Student: The target is a TTHB210-like domain-containing protein from Pontibacter.

Target sequence: MLSLVMLFSGCDDYDDKTSPLANQTIHGKTIHVGEGTAYSWATFDEAGNPAAVGVRFSEQAVNTLPQQDNSEGHGHMIYYEMELPQEIMQQTPFKHIVMDWNPMGHPPALYELPHFDAHFYMISSAERKAIGDEVSDPKLMIEPAPRYLPADYIDVQVNVPQMGKHWVDRHSPELNGEKFTQTMIYGSYDGRVIFFEPMYTVEYLQSKPDDTFDLKQPEEFQQKGLYYPTRYGFYYDADKKEYVIWLDNMQLK

Starting binder sequence: MRKEDRELLERFYDIIEEADPEVFDDPQALREFLKRKGIDLDEDEFLRVYFLLNDESIKRLLRRRR

Backbone model:
Amino acid sequence: MLSLVMLFSGCDDYDDKTSPLANQTIHGKTIHVGEGTAYSWATFDEAGNPAAVGVRFSEQAVNTLPQQDNSEGHGHMIYYEMELPQEIMQQTPFKHIVMDWNPMGHPPALYELPHFDAHFYMISSAERKAIGDEVSDPKLMIEPAPRYLPADYIDVQVNVPQMGKHWVDRHSPELNGEKFTQTMIYGSYDGRVIFFEPMYTVEYLQSKPDDTFDLKQPEEFQQKGLYYPTRYGFYYDADKKEYVIWLDNMQLK
Amino acid sequence: MRKEDRELLERFYDIIEEADPEVFDDPQALREFLKRKGIDLDEDEFLRVYFLLNDESIKRLLRRRR
Repeated sequence: MLSLVMLFSGCDDYDDKTSPLANQTIHGKTIHVGEGTAYSWATFDEAGNPAAVGVRFSEQAVNTLPQQDNSEGHGHMIYYEMELPQEIMQQTPFKHIVMDWNPMGHPPALYELPHFDAHFYMISSAERKAIGDEVSDPKLMIEPAPRYLPADYIDVQVNVPQMGKHWVDRHSPELNGEKFTQTMIYGSYDGRVIFFEPMYTVEYLQSKPDDTFDLKQPEEFQQKGLYYPTRYGFYYDADKKEYVIWLDNMQLK
Repeated sequence: MRKEDRELLERFYDIIEEADPEVFDDPQALREFLKRKGIDLDEDEFLRVYFLLNDESIKRLLRRRR
């Protein structure tokens, strides 16, 4: 009676119930942004599997950022690199996050208003920085096979050194007569998908959103045995006075 | 520049040269303009043209030819 009860399904269940990641939220290192802060974060479900990855940044950061690009641009890029918690990097394709601040936006004209780009990179910071322009680094021009990109995504020949080749959703509202608020970009290099890039305006953030969107999926994923997100979202946390941008509903591929 | 993109520009260069520059800013205005000129692009071709015409180096090139 004694040893039978102690030996039994409890031991197997106990091992599962002792996952160190179960129901955890883990933060990356906090960085300074304007007069506020930002950090990456990751969550894990009750089984210890990846659930979400994102950025939090303070409302004060948004309110104190420069309102104009340095016209010279040399050595004064407005971007913020964030490390990811080791635990999420082990089970997802993600390696780091770069948040770009565009006080005057960037081309095309429909994106020329104050907004952020958040690149969820699937390559290391060193690998990203090694990406050259299309002349010096022809790998920038190599497209993934169509099965690795969502069917609605097209190449619009926006190829940026230290970033990648950009793919847009042909059905995205801002490309179809609606005002730009947020959009989701896929990025590639050397035939591989290397980032997801939500872009979102200051005006949209200041509306204090609580929105989620489907992340359009390819037929097939290039890295097997990793968790990939199926949704992304935007949220204003009034208690902390922080904006939250994230990828979630992770699925093992 | 991709060969396909250069070929698209060459197909309607003269018509582009006639347009008010602001037509290129708004995708809907550009769609209307091309339709009025009898240029029938599929949706992917249209988006590639829109992004191409909004490229800073191309905008600079088009202004020089005026």

Tutor: All the structures and binding outcomes we discuss are computed predictions, not measurements.

Student: What does K3→P + E4→V + L47→I + K59→R do to the starting binder?

Tutor: It is predicted to strengthen binding. In the binder's fourth helix, I47 rests against the target's I154 and R170, as leucine did. R59 gains a salt bridge to target E112, V4 grazes target Q157, and position 3 still makes no lasting contact. No single mutation can take the credit. All four carry forward into the reference, the best design so far, on which each new variant is built.

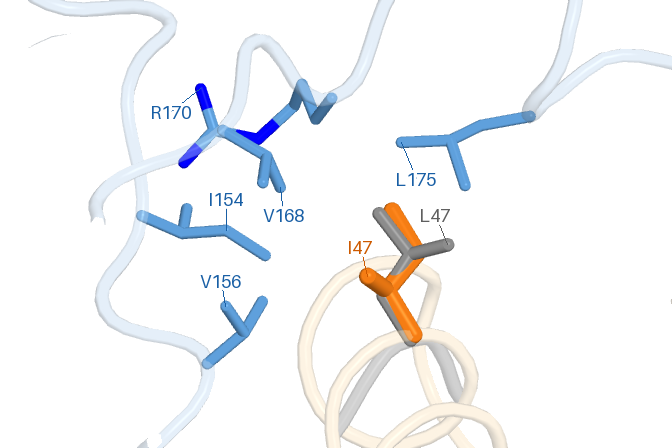
L47→I beside target I154, R170 and L175, with the old side chain in gray, the new one in orange and target residues in blue. Throughout, dashed lines are the polar contacts of just the one model drawn; the text counts only contacts that most of the models share.

Student: What about R2→M + N54→M?

Tutor: That pair is predicted to be very damaging. R2 lies against target M141 and Q157 and hydrogen-bonds to the Q157 backbone, whereas M2 only brushes Q157. M54 touches target P107, P108 and V158 but gives up asparagine's hydrogen bond to the A109 backbone. The added nonpolar contact apparently cannot repay these losses.

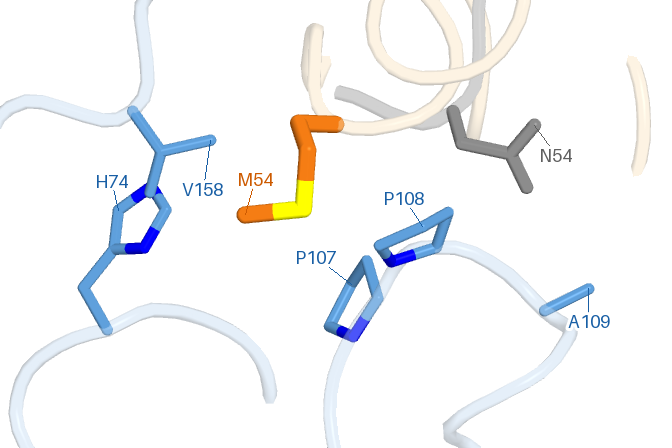
N54→M with target P107, P108, A109 and V158.

Student: How does Q28→V + F46→V fare?

Tutor: It is predicted to be tolerated, with no clear change, so the reference stays. Unlike glutamine, V28 reaches target N176 and G177, while position 46 remains off the interface. Binder P27 trades target L110 for L175, and binder D25 leaves target A109. The gains and losses may simply cancel.

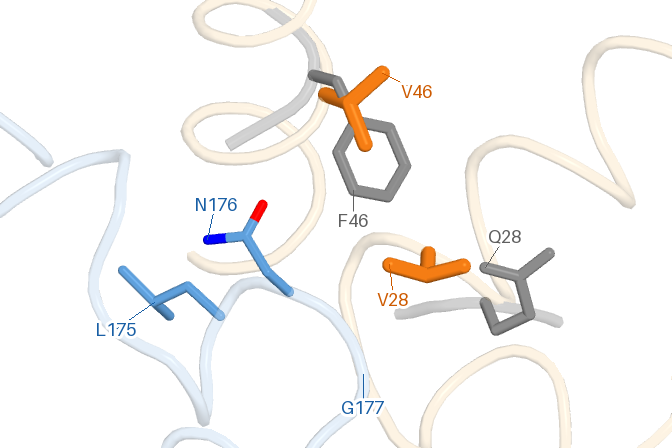
Q28→V + F46→V, with target L175, N176 and G177.

Student: And D5→S + F51→N?

Tutor: This is predicted to weaken binding greatly, and no reliable bound arrangement emerges. D5 only skims target Q157, but F51 sits among the target's P108, Y111, V156, V158, V168 and L175. A small polar amide suits that hydrophobic patch poorly, making F51→N the likelier cause.

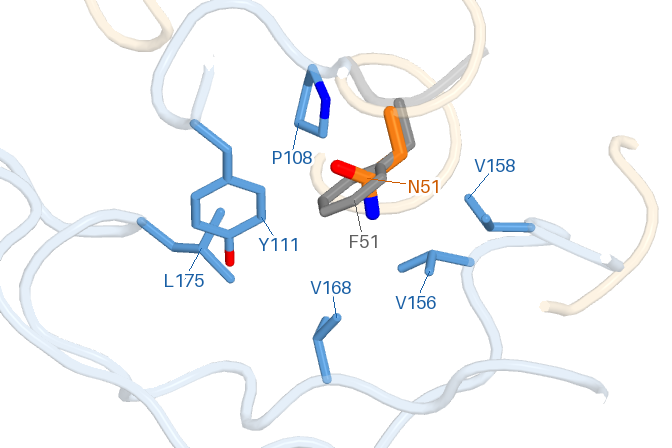
F51→N laid onto the reference pose, among target P108, Y111, V156, V158, V168 and L175.

Student: What happens with D5→Q + I47→D + R48→Y + N54→F?

Tutor: The set is predicted to be severely damaging, leaving the binder's placement uncertain. In the reference, I47 meets target I154 and R170, while R48 and N54 hydrogen-bond to the target backbone at D155 and A109. A charge beside the hydrophobic I154 could hurt, as could exchanging either bonding side chain for a ring.

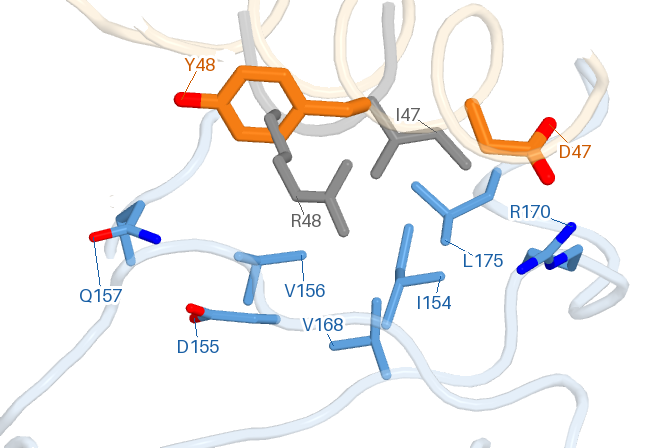
I47→D + R48→Y near target I154, D155 and R170.

Student: What does D26→T + N54→A give?

Tutor: It is predicted to be advantageous, and both mutations join the reference. A54 keeps the contact with target P108 and now bonds to A109 backbone to backbone, perhaps because a small side chain lets the main chains approach. Binder P27 and I47 gain target L175, and binder D55 gains target P107. That comes despite losing the contacts of D25, F51 and R59 with target A109, V158 and E112, respectively. Position 26 has no steady contact either way, but may contribute indirectly.

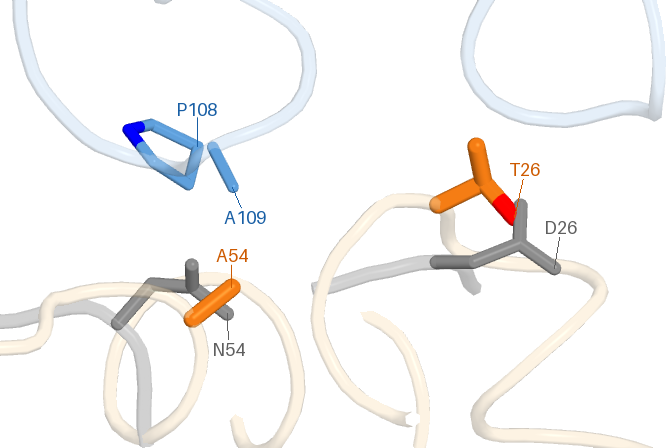
N54→A + D26→T, with target P108 and A109.

Student: How about Q28→V + R48→K?

Tutor: Predicted binding weakens sharply. V28 hardly reaches target G177, and K48 loses arginine's hydrogen bond to the target's D155 backbone. The binder's A54 backbone bond and D55 contact also go. Since Q28→V is tolerated in an earlier pairing, suspicion falls on lysine, which keeps the charge but lacks arginine's reach and bonding geometry.

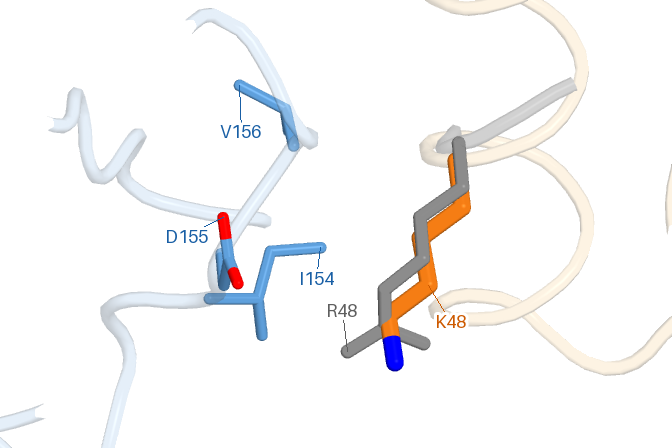
R48→K beside target I154, D155 and V156.

Student: And F24→I + R48→Y + Y50→L + F51→I?

Tutor: These are predicted to be highly damaging, with no dependable model of the complex. F24 only grazes target A109, but R48 and Y50 bond to the target backbone at D155 and L110, and F51 fills the hydrophobic patch. Leucine has no hydroxyl and isoleucine is smaller than phenylalanine, so hydrophobicity alone may not suffice here.

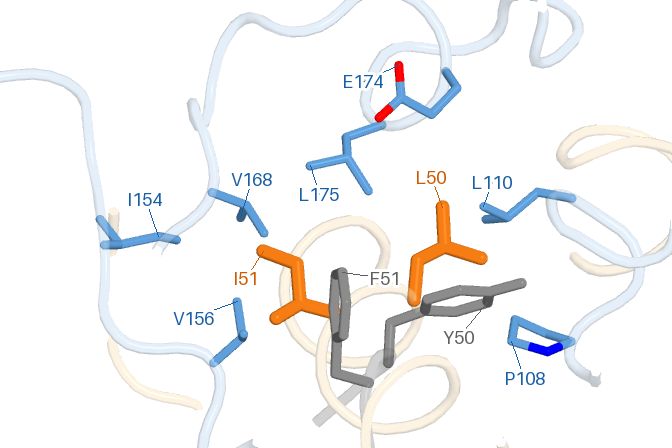
F51→I + Y50→L with target P108, L110, V156, V168 and L175.

Student: What comes of E10→D + L52→I?

Tutor: The variant is predicted to weaken binding. Neither position holds onto the target before or after, though binder I47 loses target L175. The contacts don't really explain this. Both new residues generally favor helices less than the old ones, which might matter.

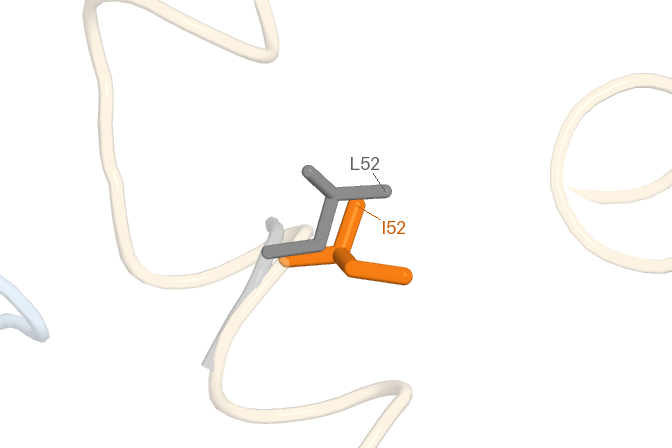
L52→I, with no target residue near enough to be drawn.

Student: What about R2→W + D44→W + Y50→W + A54→F?

Tutor: A large loss of binding is predicted, and the binder cannot be placed with confidence. In the reference, R2 touches target E134 and Q157, and D44 forms a salt bridge with target R170. Tryptophans remove both charges and the hydroxyl of Y50, while F54 may crowd target P108 and A109. Any of these could be responsible.

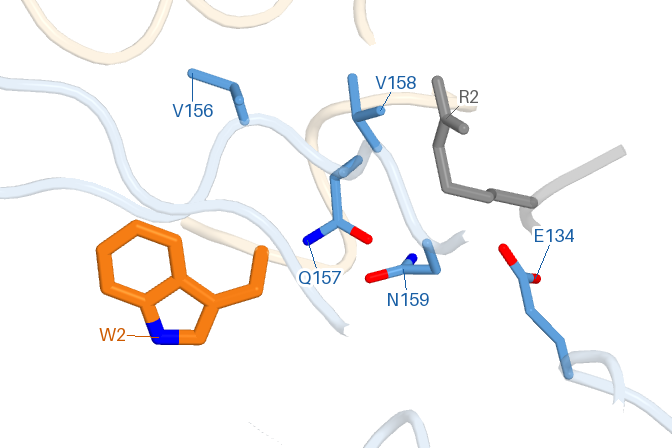
R2→W laid onto the reference pose, near target E134 and Q157.

Student: How does Q28→V + Y50→T compare with the reference?

Tutor: It is predicted to be strongly damaging. T50 still touches target P108 but loses both the packing and the backbone hydrogen bond that tyrosine makes with L110. Binder A54 loses its backbone bond too, and V28 merely skims target G177. Threonine is probably too short to secure this target loop.

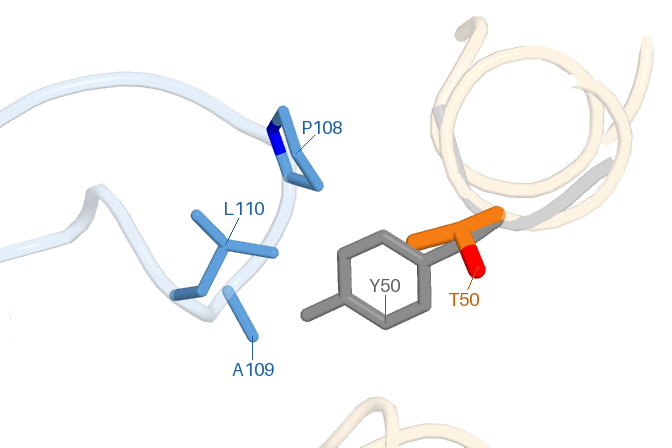
Y50→T beside target P108, A109 and L110.

Student: And R2→L + D25→S + P27→V + D55→F?

Tutor: Together they are predicted to weaken binding greatly. L2 loses target E134 and Q157, V27 keeps target L175 but loses L110, and position 25 stays marginal. F55 extends from target P107 onto P108 and V158, yet binder A54 loses its backbone bond and I47 leaves target L175. The new packing seems a poor exchange.

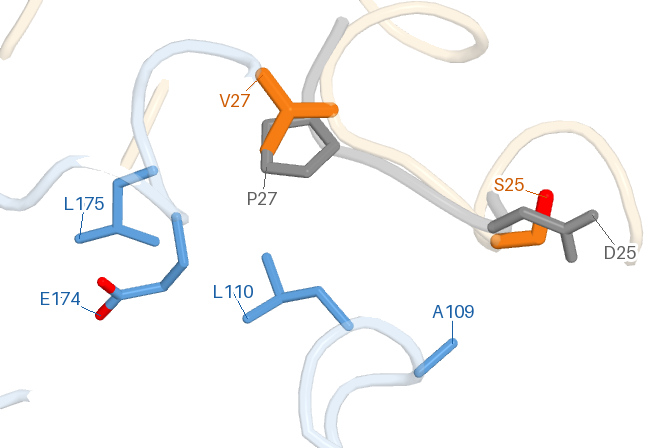
P27→V + D25→S with target A109, L110 and L175.

Student: What does D20→P + Q28→V do?

Tutor: The prediction is heavy damage to binding. Position 20 has no steady target contact as either residue, and V28 just brushes target G177. Elsewhere, the binder loses the A54 backbone bond and the contacts of I47 and D55 with target L175 and P107. Proline might reshape the binder's loop, but the contacts offer no direct explanation.

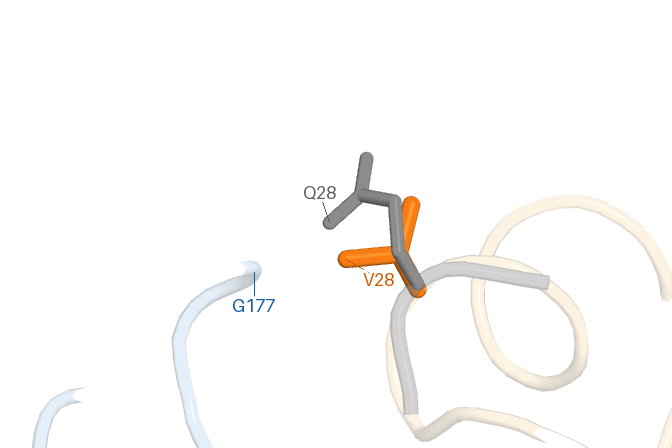
Q28→V near target G177.

Student: What about D25→E + I47→L + A54→N + D55→P?

Tutor: This is predicted to be damaging. Position 25 remains peripheral, L47 keeps target I154 and R170 but not L175, and P55 loses target P107. N54 touches P107 in place of alanine's contacts with target P108 and A109. Two of these mutations restore starting residues, so the result fits a preference for I47 and A54 without isolating either.

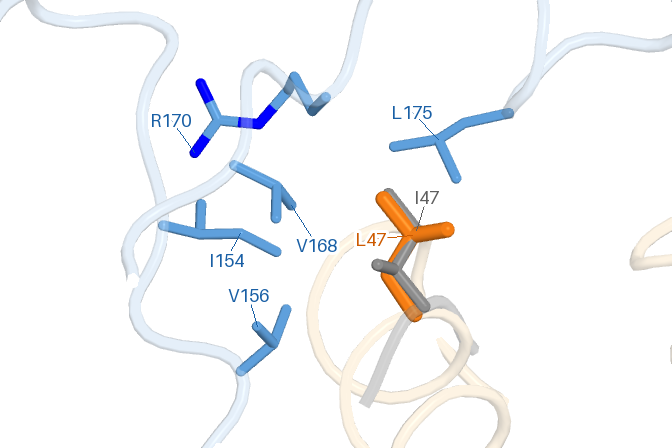
I47→L beside target I154, R170 and L175.

Student: How does R2→H + P27→S + R48→Q + A54→P turn out?

Tutor: Binding is predicted to be far weaker, with no trustworthy pose to inspect. Proline lacks the backbone NH that alanine may use in bonding to target A109. Serine offers less nonpolar surface than P27 does to target L110 and L175, and both arginines are replaced at contact positions, so the blame cannot be assigned.

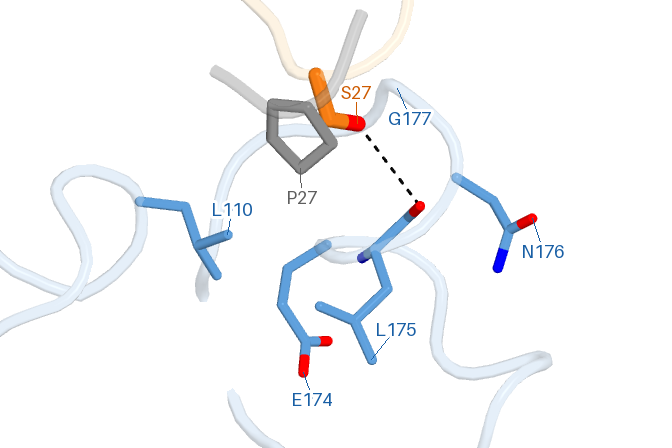
P27→S with target L110 and L175.

Student: And R48→H + D55→L?

Tutor: The pair is predicted to be very damaging. H48 only grazes target D155 and Q157, without arginine's backbone bond, while L55 retains target P107. Binder D44 and I47 slip off target I154 and L175, respectively, and Y50 loses its bond to target L110. As with lysine, this suggests that arginine at 48 helps seat the whole helix.

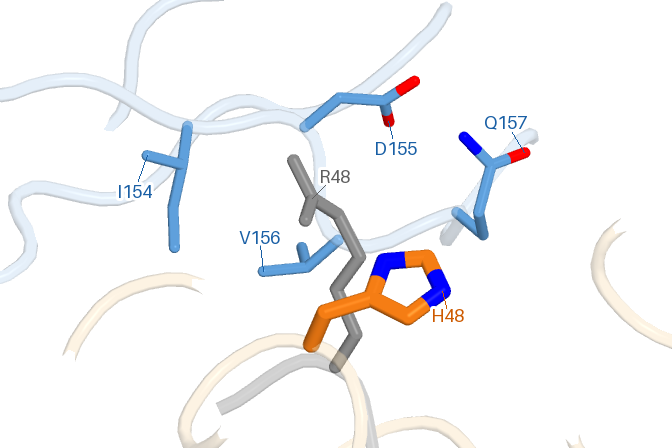
R48→H near target D155 and Q157.

Student: What happens with R2→H + F24→V + I47→Y + A54→W?

Tutor: It is predicted to weaken binding severely. Y47 adds hydrogen bonds to target L175 and N176, and W54 spreads over target P107, P108 and A109. However, the binder shifts, the hydrogen bonds from positions 50 and 54 vanish, and H2 and V24 make no lasting contact. The bulky rings may win their contacts by displacing the helix.

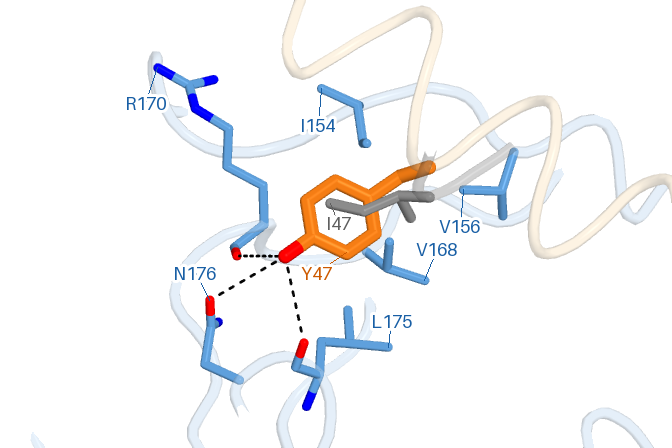
I47→Y with target I154, R170, L175 and N176.

Student: What about E43→N + R48→K + Y50→T + A54→N?

Tutor: That combination is predicted to be highly damaging. N43 bonds to target N176 instead of resting on R170, but K48, T50 and N54 lose the bonds to the target backbone at D155, L110 and A109. The binder moves, and its P27 leaves target L110 and L175. Those backbone bonds plausibly work together to hold it in register.

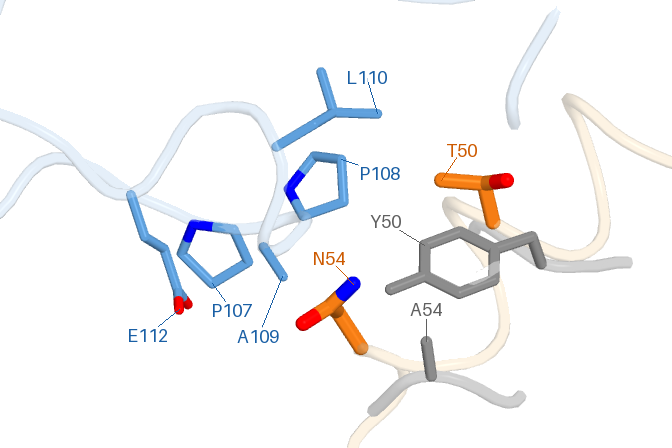
A54→N + Y50→T near target P107, P108, A109 and L110, with the old binder laid onto the new pose.

Student: Which design comes out best overall?

Tutor: The one carrying K3→P + E4→V + D26→T + L47→I + N54→A + K59→R. It is predicted to bind far better than the start, with a confidently modelled interface.

Final sequence: MRPVDRELLERFYDIIEEADPEVFDTPQALREFLKRKGIDLDEDEFIRVYFLLADESIRRLLRRRR

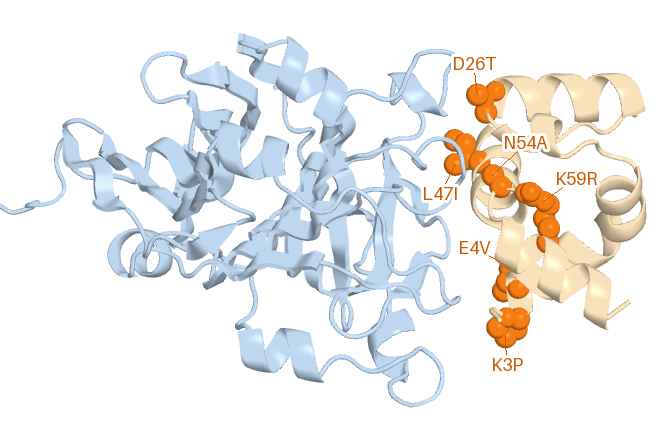
The whole final complex, with the target in pale blue, the binder in pale orange and side chains that differ from the start as orange spheres.

Student: So what does this target want from a binder?

Tutor: The predictions favor a helix that combines hydrophobic packing with hydrogen bonds to the target's backbone. For packing, they favor phenylalanine at binder position 51, against target P108, Y111, V156, V168 and L175, supported by the compact nonpolar I47 and by P27 from the neighboring helix. For bonding, they favor arginine at 48, tyrosine at 50 and a small alanine at 54, which reach target D155, L110 and A109. At the edges, the favored design keeps an acidic D44 paired with target R170, R31 bonded to the target's L175 backbone, and R2 against target E134 and Q157.

They disfavor smaller residues at 50 and 51, bulky ones at 54, and substitutes for R48, even lysine. Most of these preferences are inferred from mutations made together. Across the variants, extra contacts are not predicted to help when they come at the cost of the bonds to the target's backbone.